# Fitting an antibody to a four-helix bundle

A helical surface that mixes hydrophobic side chains with amides and lysines poses a chemical problem: a binder must displace water from the nonpolar parts without burying polar groups unpaired. Here the target was a bacterial four-helix bundle protein, and the binder was an antibody Fv.

Target sequence: MKRQLFKNYSYQFDKNERKLITTFCKQVVGQMNGDERFYGDIRAYNSIIEKLNSGAEEVKLTKEEKTKLVLQLKENIKHIRKTMEKSWFIKRWLYKSMLGQYINILSTHFEE

Starting Fv: VH: QVQLVQSGAEVKKPGASVKVSCKASGYDFTDYFINWVRQATGQGLEWMGWINAELGRTGYAQKFQGRVTMTRNTSISTAYMELSSLRSEDTAVYYCARRPKTLPLNYLDFWGQGTTVTVSS VL: QSVLTQPPSVSAAPGQKVTISCSGSSSNIGSFAVSWYQQLPGTAPKLLIYDNSIRASGIPDRFSGSKSGTSATLGITGLQTGDEADYYCGTYDYSLSGGTVFGGGTKLTVL

Backbone model:
Amino acid sequence: MKRQLFKNYSYQFDKNERKLITTFCKQVVGQMNGDERFYGDIRAYNSIIEKLNSGAEEVKLTKEEKTKLVLQLKENIKHIRKTMEKSWFIKRWLYKSMLGQYINILSTHFEE
Amino acid sequence: QVQLVQSGAEVKKPGASVKVSCKASGYDFTDYFINWVRQATGQGLEWMGWINAELGRTGYAQKFQGRVTMTRNTSISTAYMELSSLRSEDTAVYYCARRPKTLPLNYLDFWGQGTTVTVSS
Amino acid sequence: QSVLTQPPSVSAAPGQKVTISCSGSSSNIGSFAVSWYQQLPGTAPKLLIYDNSIRASGIPDRFSGSKSGTSATLGITGLQTGDEADYYCGTYDYSLSGGTVFGGGTKLTVL
């Protein structure tokens, strides 16, 4: 019997990617703070943060952790694109750089 | 032109509640968080909490948990902060300020003019 | 006590330069970008610098910001009497459940 639902997903993130994802997860947790509906999500993001800071070259994410991270990365990309379409006063080079970093993580590691 | 316009000054007795409004214009209200920050006379800035204008979700500073309620009405692009069980120490100017929803941005780029709340017996 | 530490005051003559420090920890400045706010007497705070070093729209280039480790610095050159204000640093703090934290403020006097 296959146990694919319990398979960890293994990733090798470089130092800059680990810092980017760590900071991202910390801010996502901050937006969920104080809401009991998100305690499970908060545990998942804190688990990702801990794994990224463990010093291990290979980071093993559960299906839940990977799914939640990918969803939040996609939501943030959506917000960046919406802001760039609507706002003429923003520093477009900054938004373009952020967009590129998140897209690169998705395409490089998550086949998105 | 982005603008946050707050309700007028309030004078309250201890134990009462106050509700301050913050009307936004010049941008899509639901694309930002509204933060509330207060400042007592001669003191620094104290963060109280945020509200997600789109979803109505909130995050409060621990100091105000149980006394503060932040709400909004998206149809009139207005955020509200209500502080209950007022004490003299709550005498301050109360500001609303907006924050981008885009991570990792965390700055407050536009501020309301402030609302003075005086709590005296 | 503010979570971020700033000197309570600084002063210099017109035309001179000053720096204002902001000291934090790994849970705030060490993890997140820093912003700086100017509060002129009797007015609301105004964003000066965000993302550690990016000037807000309309802010002259004599204002600059930087970050190193758990500390940030606001620099002001060519001081003018109109720069006399209170200055605050601000950022996220992860240990405070993702709350926003400010420095205690620095009063700049232009003599």

All structures and effects on binding came from computation, not experiment. Residues are numbered sequentially along each chain. Each mutant was compared with the parent sequence, meaning the best design up to that point.

## The heavy-chain loops and CDR-L2

Heavy-chain F33->N replaced a CDR-H1 ring that lay against target Q31. Under this mutation, predicted binding was far worse. No reliable pose emerged, so the cause was uncertain, although a small amide may have been unable to cover the glutamine as the ring had.

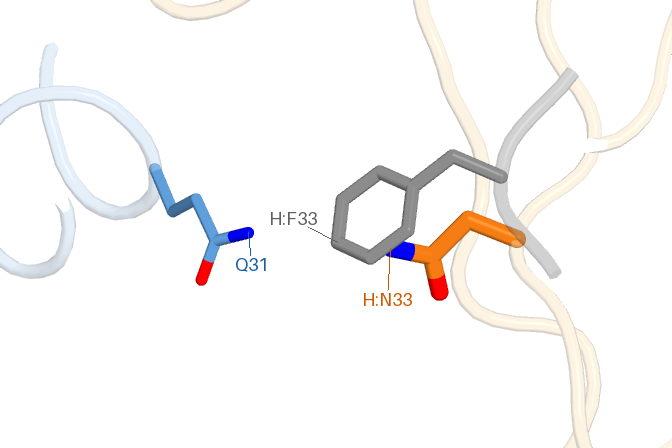
Heavy-chain F33->N beside target Q31, with the old side chain gray, the new one orange and the target blue. Throughout, dashed lines are the polar contacts of just the one model drawn; the text goes by what most predictions agree on, which may be fewer bonds.

Heavy-chain T102->N altered a CDR-H3 residue resting on target I80 and Y95. If this mutation were made, the model indicated, binding would probably be severely compromised. The complex could not be placed confidently, but asparagine was plausibly too polar for these neighbors.

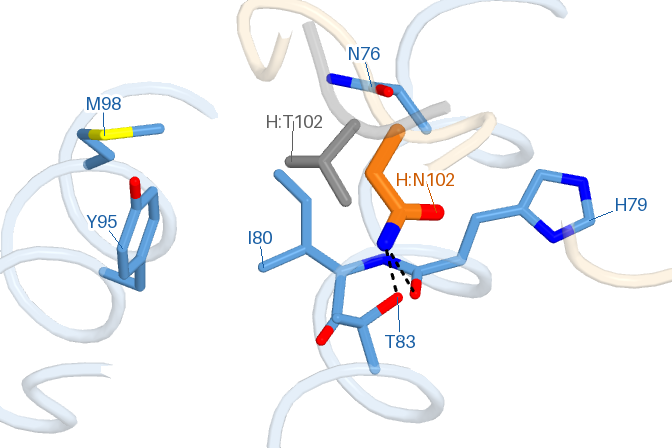
Heavy-chain T102->N near target I80 and Y95.

Heavy-chain Y107->F removed the hydroxyl from a CDR-H3 ring that only grazed target Y95. It seemed to leave predicted affinity higher, and it entered the parent sequence. The phenylalanine settled against target I90, while heavy-chain D109 and F110 and light-chain L47 gained contact with target F89. A less polar ring probably suited this hydrophobic target loop.

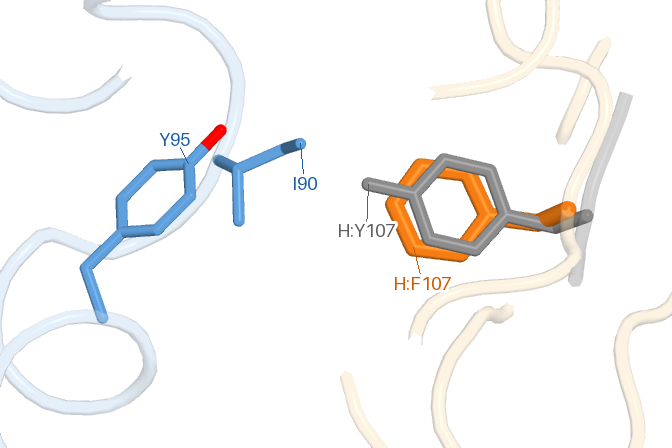
Heavy-chain Y107->F with target I90 and Y95.

Light-chain I54->M changed a CDR-L2 residue touching target K91, W93 and L94. Following this mutation, the Fv was predicted to bind more weakly, so isoleucine stayed. Methionine lost target L94, and light-chain L47 and S57 lost target F89. The branched side chain apparently fitted better than a flexible one of similar size.

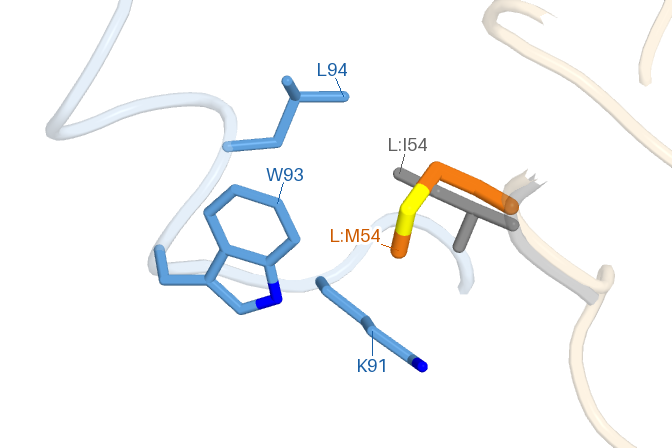
Light-chain I54->M with target K91, W93 and L94.

## CDR-H3 and its surroundings

Heavy-chain D31->E + T102->P changed an aspartate paired with target K82 and K86, and a threonine that now lay against target H79 and I80. When both were introduced, the prediction was tighter binding, and both were carried forward. Glutamate kept only the K82 salt bridge but hydrogen-bonded to target H79, while proline added target T83 to threonine's contacts. Proline may have stiffened the loop and supplied nonpolar surface, but neither mutation was tested alone.

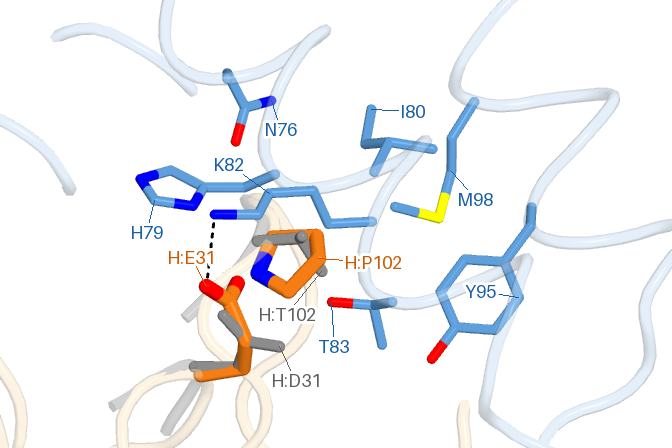
Heavy-chain D31->E + T102->P with target H79, I80, K82 and T83.

Heavy-chain P104->Q replaced a proline that touched target M98 and hydrogen-bonded through its backbone to target Q27. In the presence of glutamine, modelled binding appeared greatly diminished. The new residue hydrogen-bonded to target N76 and Y102, but the Q27 bond disappeared, as did those from heavy-chain L103 to target Y102 and heavy-chain E31 to target H79. Proline had probably maintained a loop shape that supported those bonds.

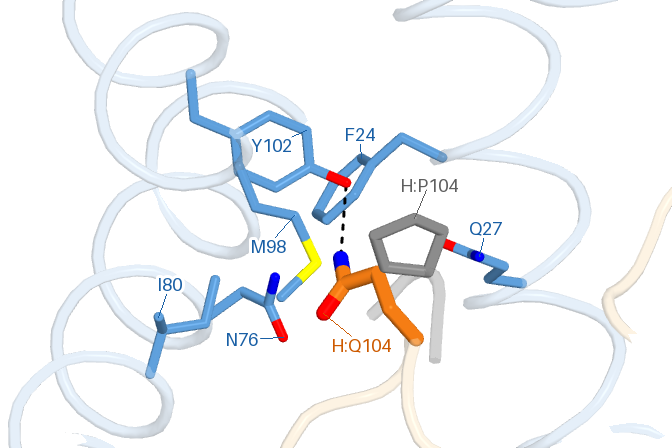
Heavy-chain P104->Q with target Q27, N76, M98 and Y102.

Heavy-chain Y32->L removed a CDR-H1 ring that only brushed target T83 and S87. Under this mutation, computed binding was much worse. Leucine made no lasting target contact, and heavy-chain E31 lost its bond to target H79. Direct contacts scarcely explained so large a penalty; the tyrosine may have braced the neighboring loops.

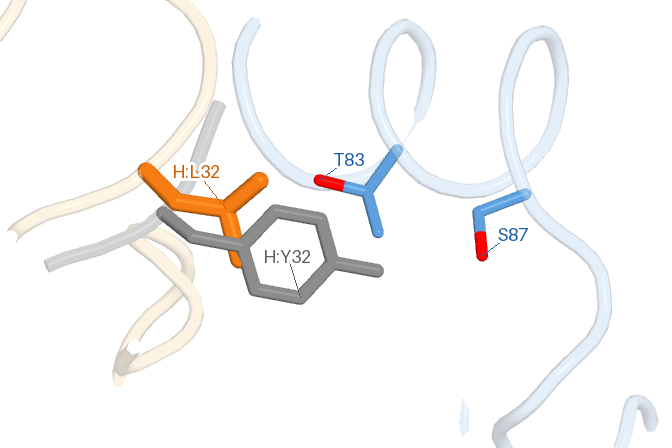
Heavy-chain Y32->L with target T83 and S87.

Heavy-chain D109->K reversed a CDR-H3 charge at the fringe of target F89 and I90. If it were made, binding would be expected to suffer badly. Without a dependable pose, the cause remained open, though the aspartate might have stabilized the base of the loop.

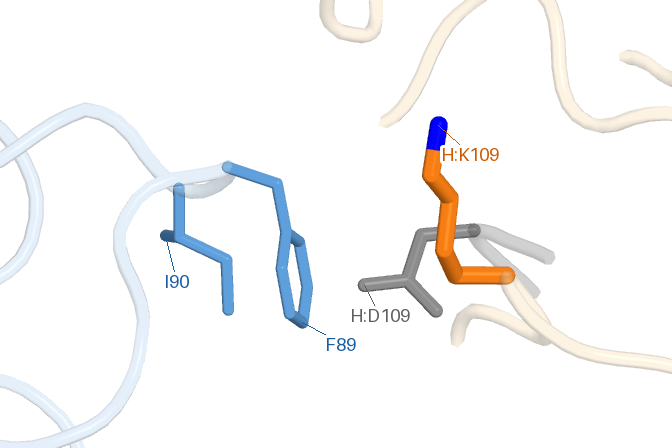
Heavy-chain D109->K with target F89 and I90.

Heavy-chain R57->S + F110->T shortened a CDR-H2 residue lying on target F38 and a CDR-H3 residue lying on target F89. The pair seemed to leave predicted affinity about where it was, and was not kept. Serine met target D35 instead, threonine hardly reached F89, and heavy-chain L105 lost target Y95. Either these contacts mattered little or opposing effects cancelled.

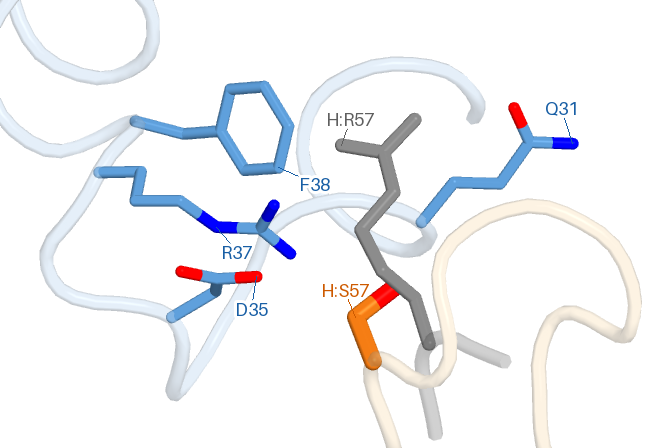
Heavy-chain R57->S with target D35, R37 and F38.

Heavy-chain L103->V trimmed a residue that contacted target F24, Q27 and N76, with backbone hydrogen bonds to target N76 and Y102. Following this mutation, the modelled Fv bound about as strongly as before, and leucine was retained. Valine lost the packing against N76 but preserved both bonds. Heavy-chain P104 lost target Q27 and M98, while new hydrogen bonds joined heavy-chain L105 and R99 to target Q27 and Q31, respectively, and light-chain S31 to target K26. These exchanges may have balanced.

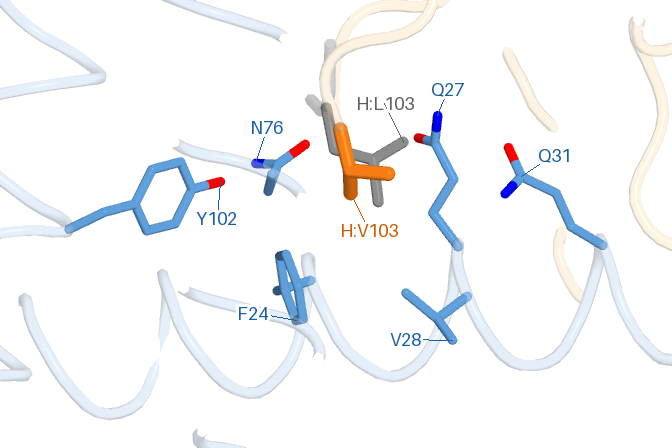
Heavy-chain L103->V with target F24, Q27, N76 and Y102.

Heavy-chain P104->H + light-chain Y94->D replaced the proline beside target Q27 and M98 and a CDR-L3 tyrosine against target K26. When both were introduced, the prediction was much looser binding. Histidine kept the Q27 backbone bond and reached target T23, F24 and Y102, and aspartate formed a salt bridge with K26. However, heavy-chain L103 and E31 lost the same hydrogen bonds as in the glutamine mutant. This cast suspicion on removing the proline, without excluding a cost from the aspartate.

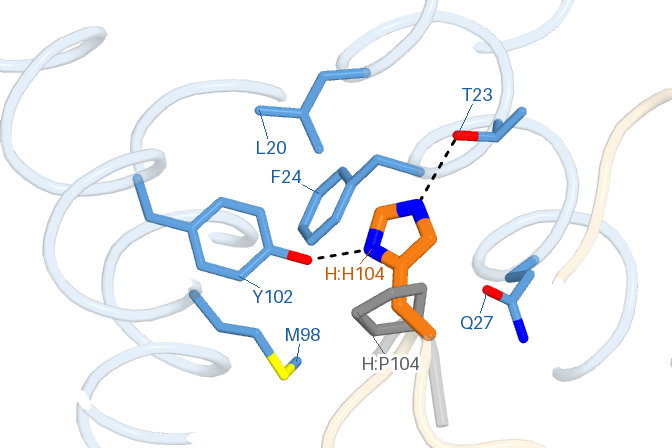
Heavy-chain P104->H with target T23, F24, Q27 and Y102.

## CDR-L1 and the target's first helix

Light-chain S31->D changed a serine in marginal contact with target T23 and K26. In the presence of aspartate, computed binding appeared enhanced, and the mutant became the parent sequence. The new side chain lay against T23 and formed salt bridges with target K19 and K26. One carboxylate serving two lysines probably explained the gain.

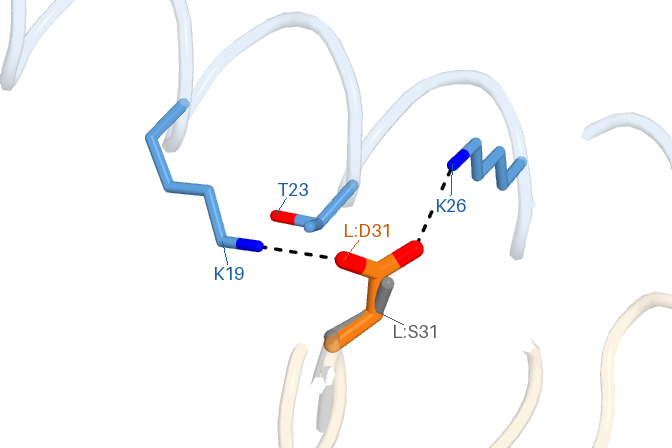
Light-chain S31->D with target K19, T23 and K26.

Light-chain F32->H altered a ring spanning target T23, K26 and Q27. Under this mutation, predicted binding was worse. Histidine only skimmed the helix, and light-chain D31 lost target T23, although light-chain Y92 gained target K26. The smaller, more polar ring presumably covered the carbon-rich parts of these side chains less well.

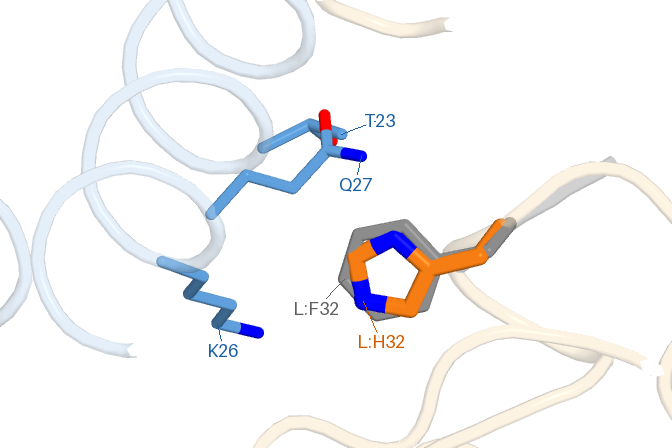
Light-chain F32->H with target T23, K26 and Q27.

## The hydrophobic face and the flanking lysines

Heavy-chain L105->M replaced a CDR-H3 leucine seated on target Y95 and M98. If it were made, the model suggested, binding would be essentially untouched, so leucine remained. Methionine added target L94, heavy-chain F110 reached target W88, and light-chain A56 and S57 met target F89. Either hydrophobic residue apparently sufficed, and the extra contacts brought no evident benefit.

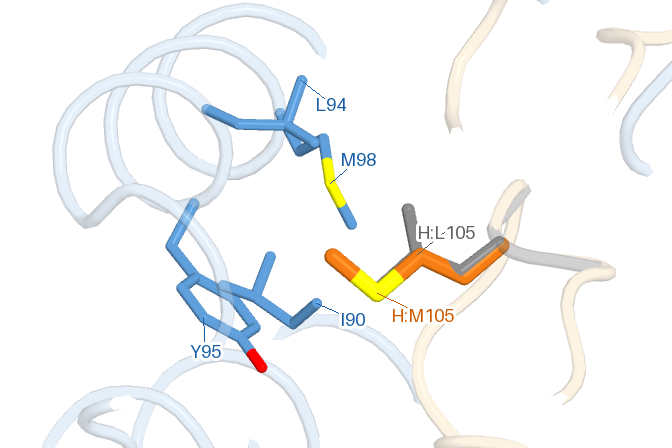
Heavy-chain L105->M with target L94, Y95 and M98.

Light-chain Y94->H changed a tyrosine that now touched target K26 and V29 and hydrogen-bonded to target N46. It seemed to leave computed affinity roughly unchanged, and was not adopted. Histidine retained only K26, suggesting that the other two contacts contributed little.

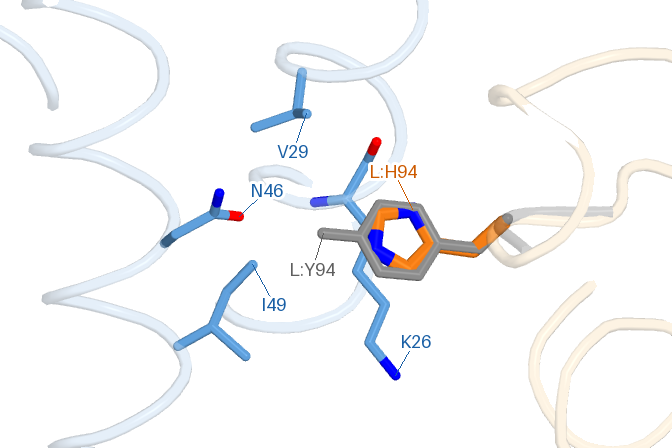
Light-chain Y94->H with target K26, V29 and N46.

Heavy-chain E31->Y replaced the glutamate that hydrogen-bonded to target H79 and paired with target K82. Following this mutation, the Fv was predicted to bind about as strongly as before, and glutamate stayed. Tyrosine simply lay against K82. Its packing may have offset the lost polar bonds, so a charge did not appear essential here.

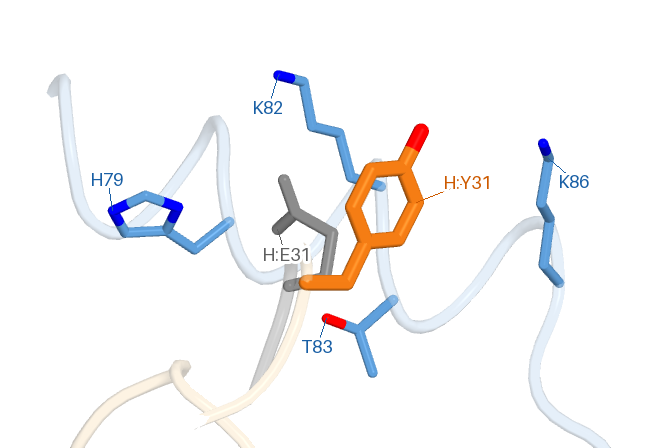
Heavy-chain E31->Y with target H79 and K82.

## The whole interface

The best design combined heavy-chain D31->E + T102->P + Y107->F with light-chain S31->D, and was predicted to bind far better than the starting Fv.

Final Fv: VH: QVQLVQSGAEVKKPGASVKVSCKASGYDFTEYFINWVRQATGQGLEWMGWINAELGRTGYAQKFQGRVTMTRNTSISTAYMELSSLRSEDTAVYYCARRPKPLPLNFLDFWGQGTTVTVSS VL: QSVLTQPPSVSAAPGQKVTISCSGSSSNIGDFAVSWYQQLPGTAPKLLIYDNSIRASGIPDRFSGSKSGTSATLGITGLQTGDEADYYCGTYDYSLSGGTVFGGGTKLTVL

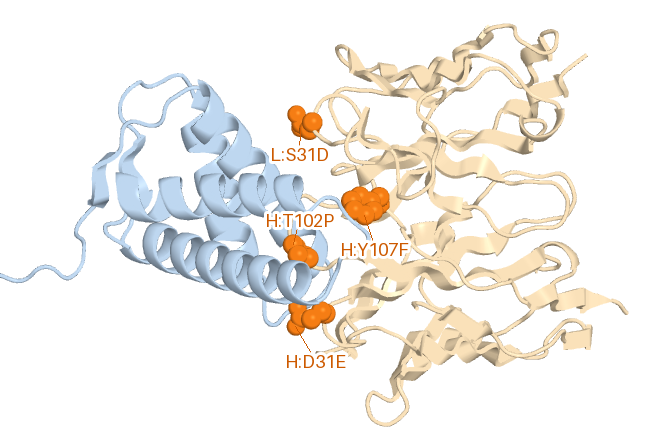
The final complex, with the target pale blue, the binder pale orange and side chains differing from the start as orange spheres.

The predictions favored a largely nonpolar CDR-H3 that hydrogen-bonded through its backbone to target Q27, N76 and Y102. In the heavy chain, this meant proline at 104, leucine or valine at 103, leucine or methionine at 105, and phenylalanine at 107 against target I90. Proline at 102 was favored together with glutamate at 31, where tyrosine also served. In the light chain, the preferences were aspartate at 31 for target K19 and K26, phenylalanine at 32 along the same helix, and isoleucine at 54 against target L94.

The predictions argued against polar replacements at heavy-chain 33 and 104 or light-chain 32, and against asparagine at heavy-chain 102. They also favored preserving heavy-chain Y32 and D109, despite their slight contact with the target, and avoiding new side-chain bonds that came at the expense of the CDR-H3 backbone's existing ones.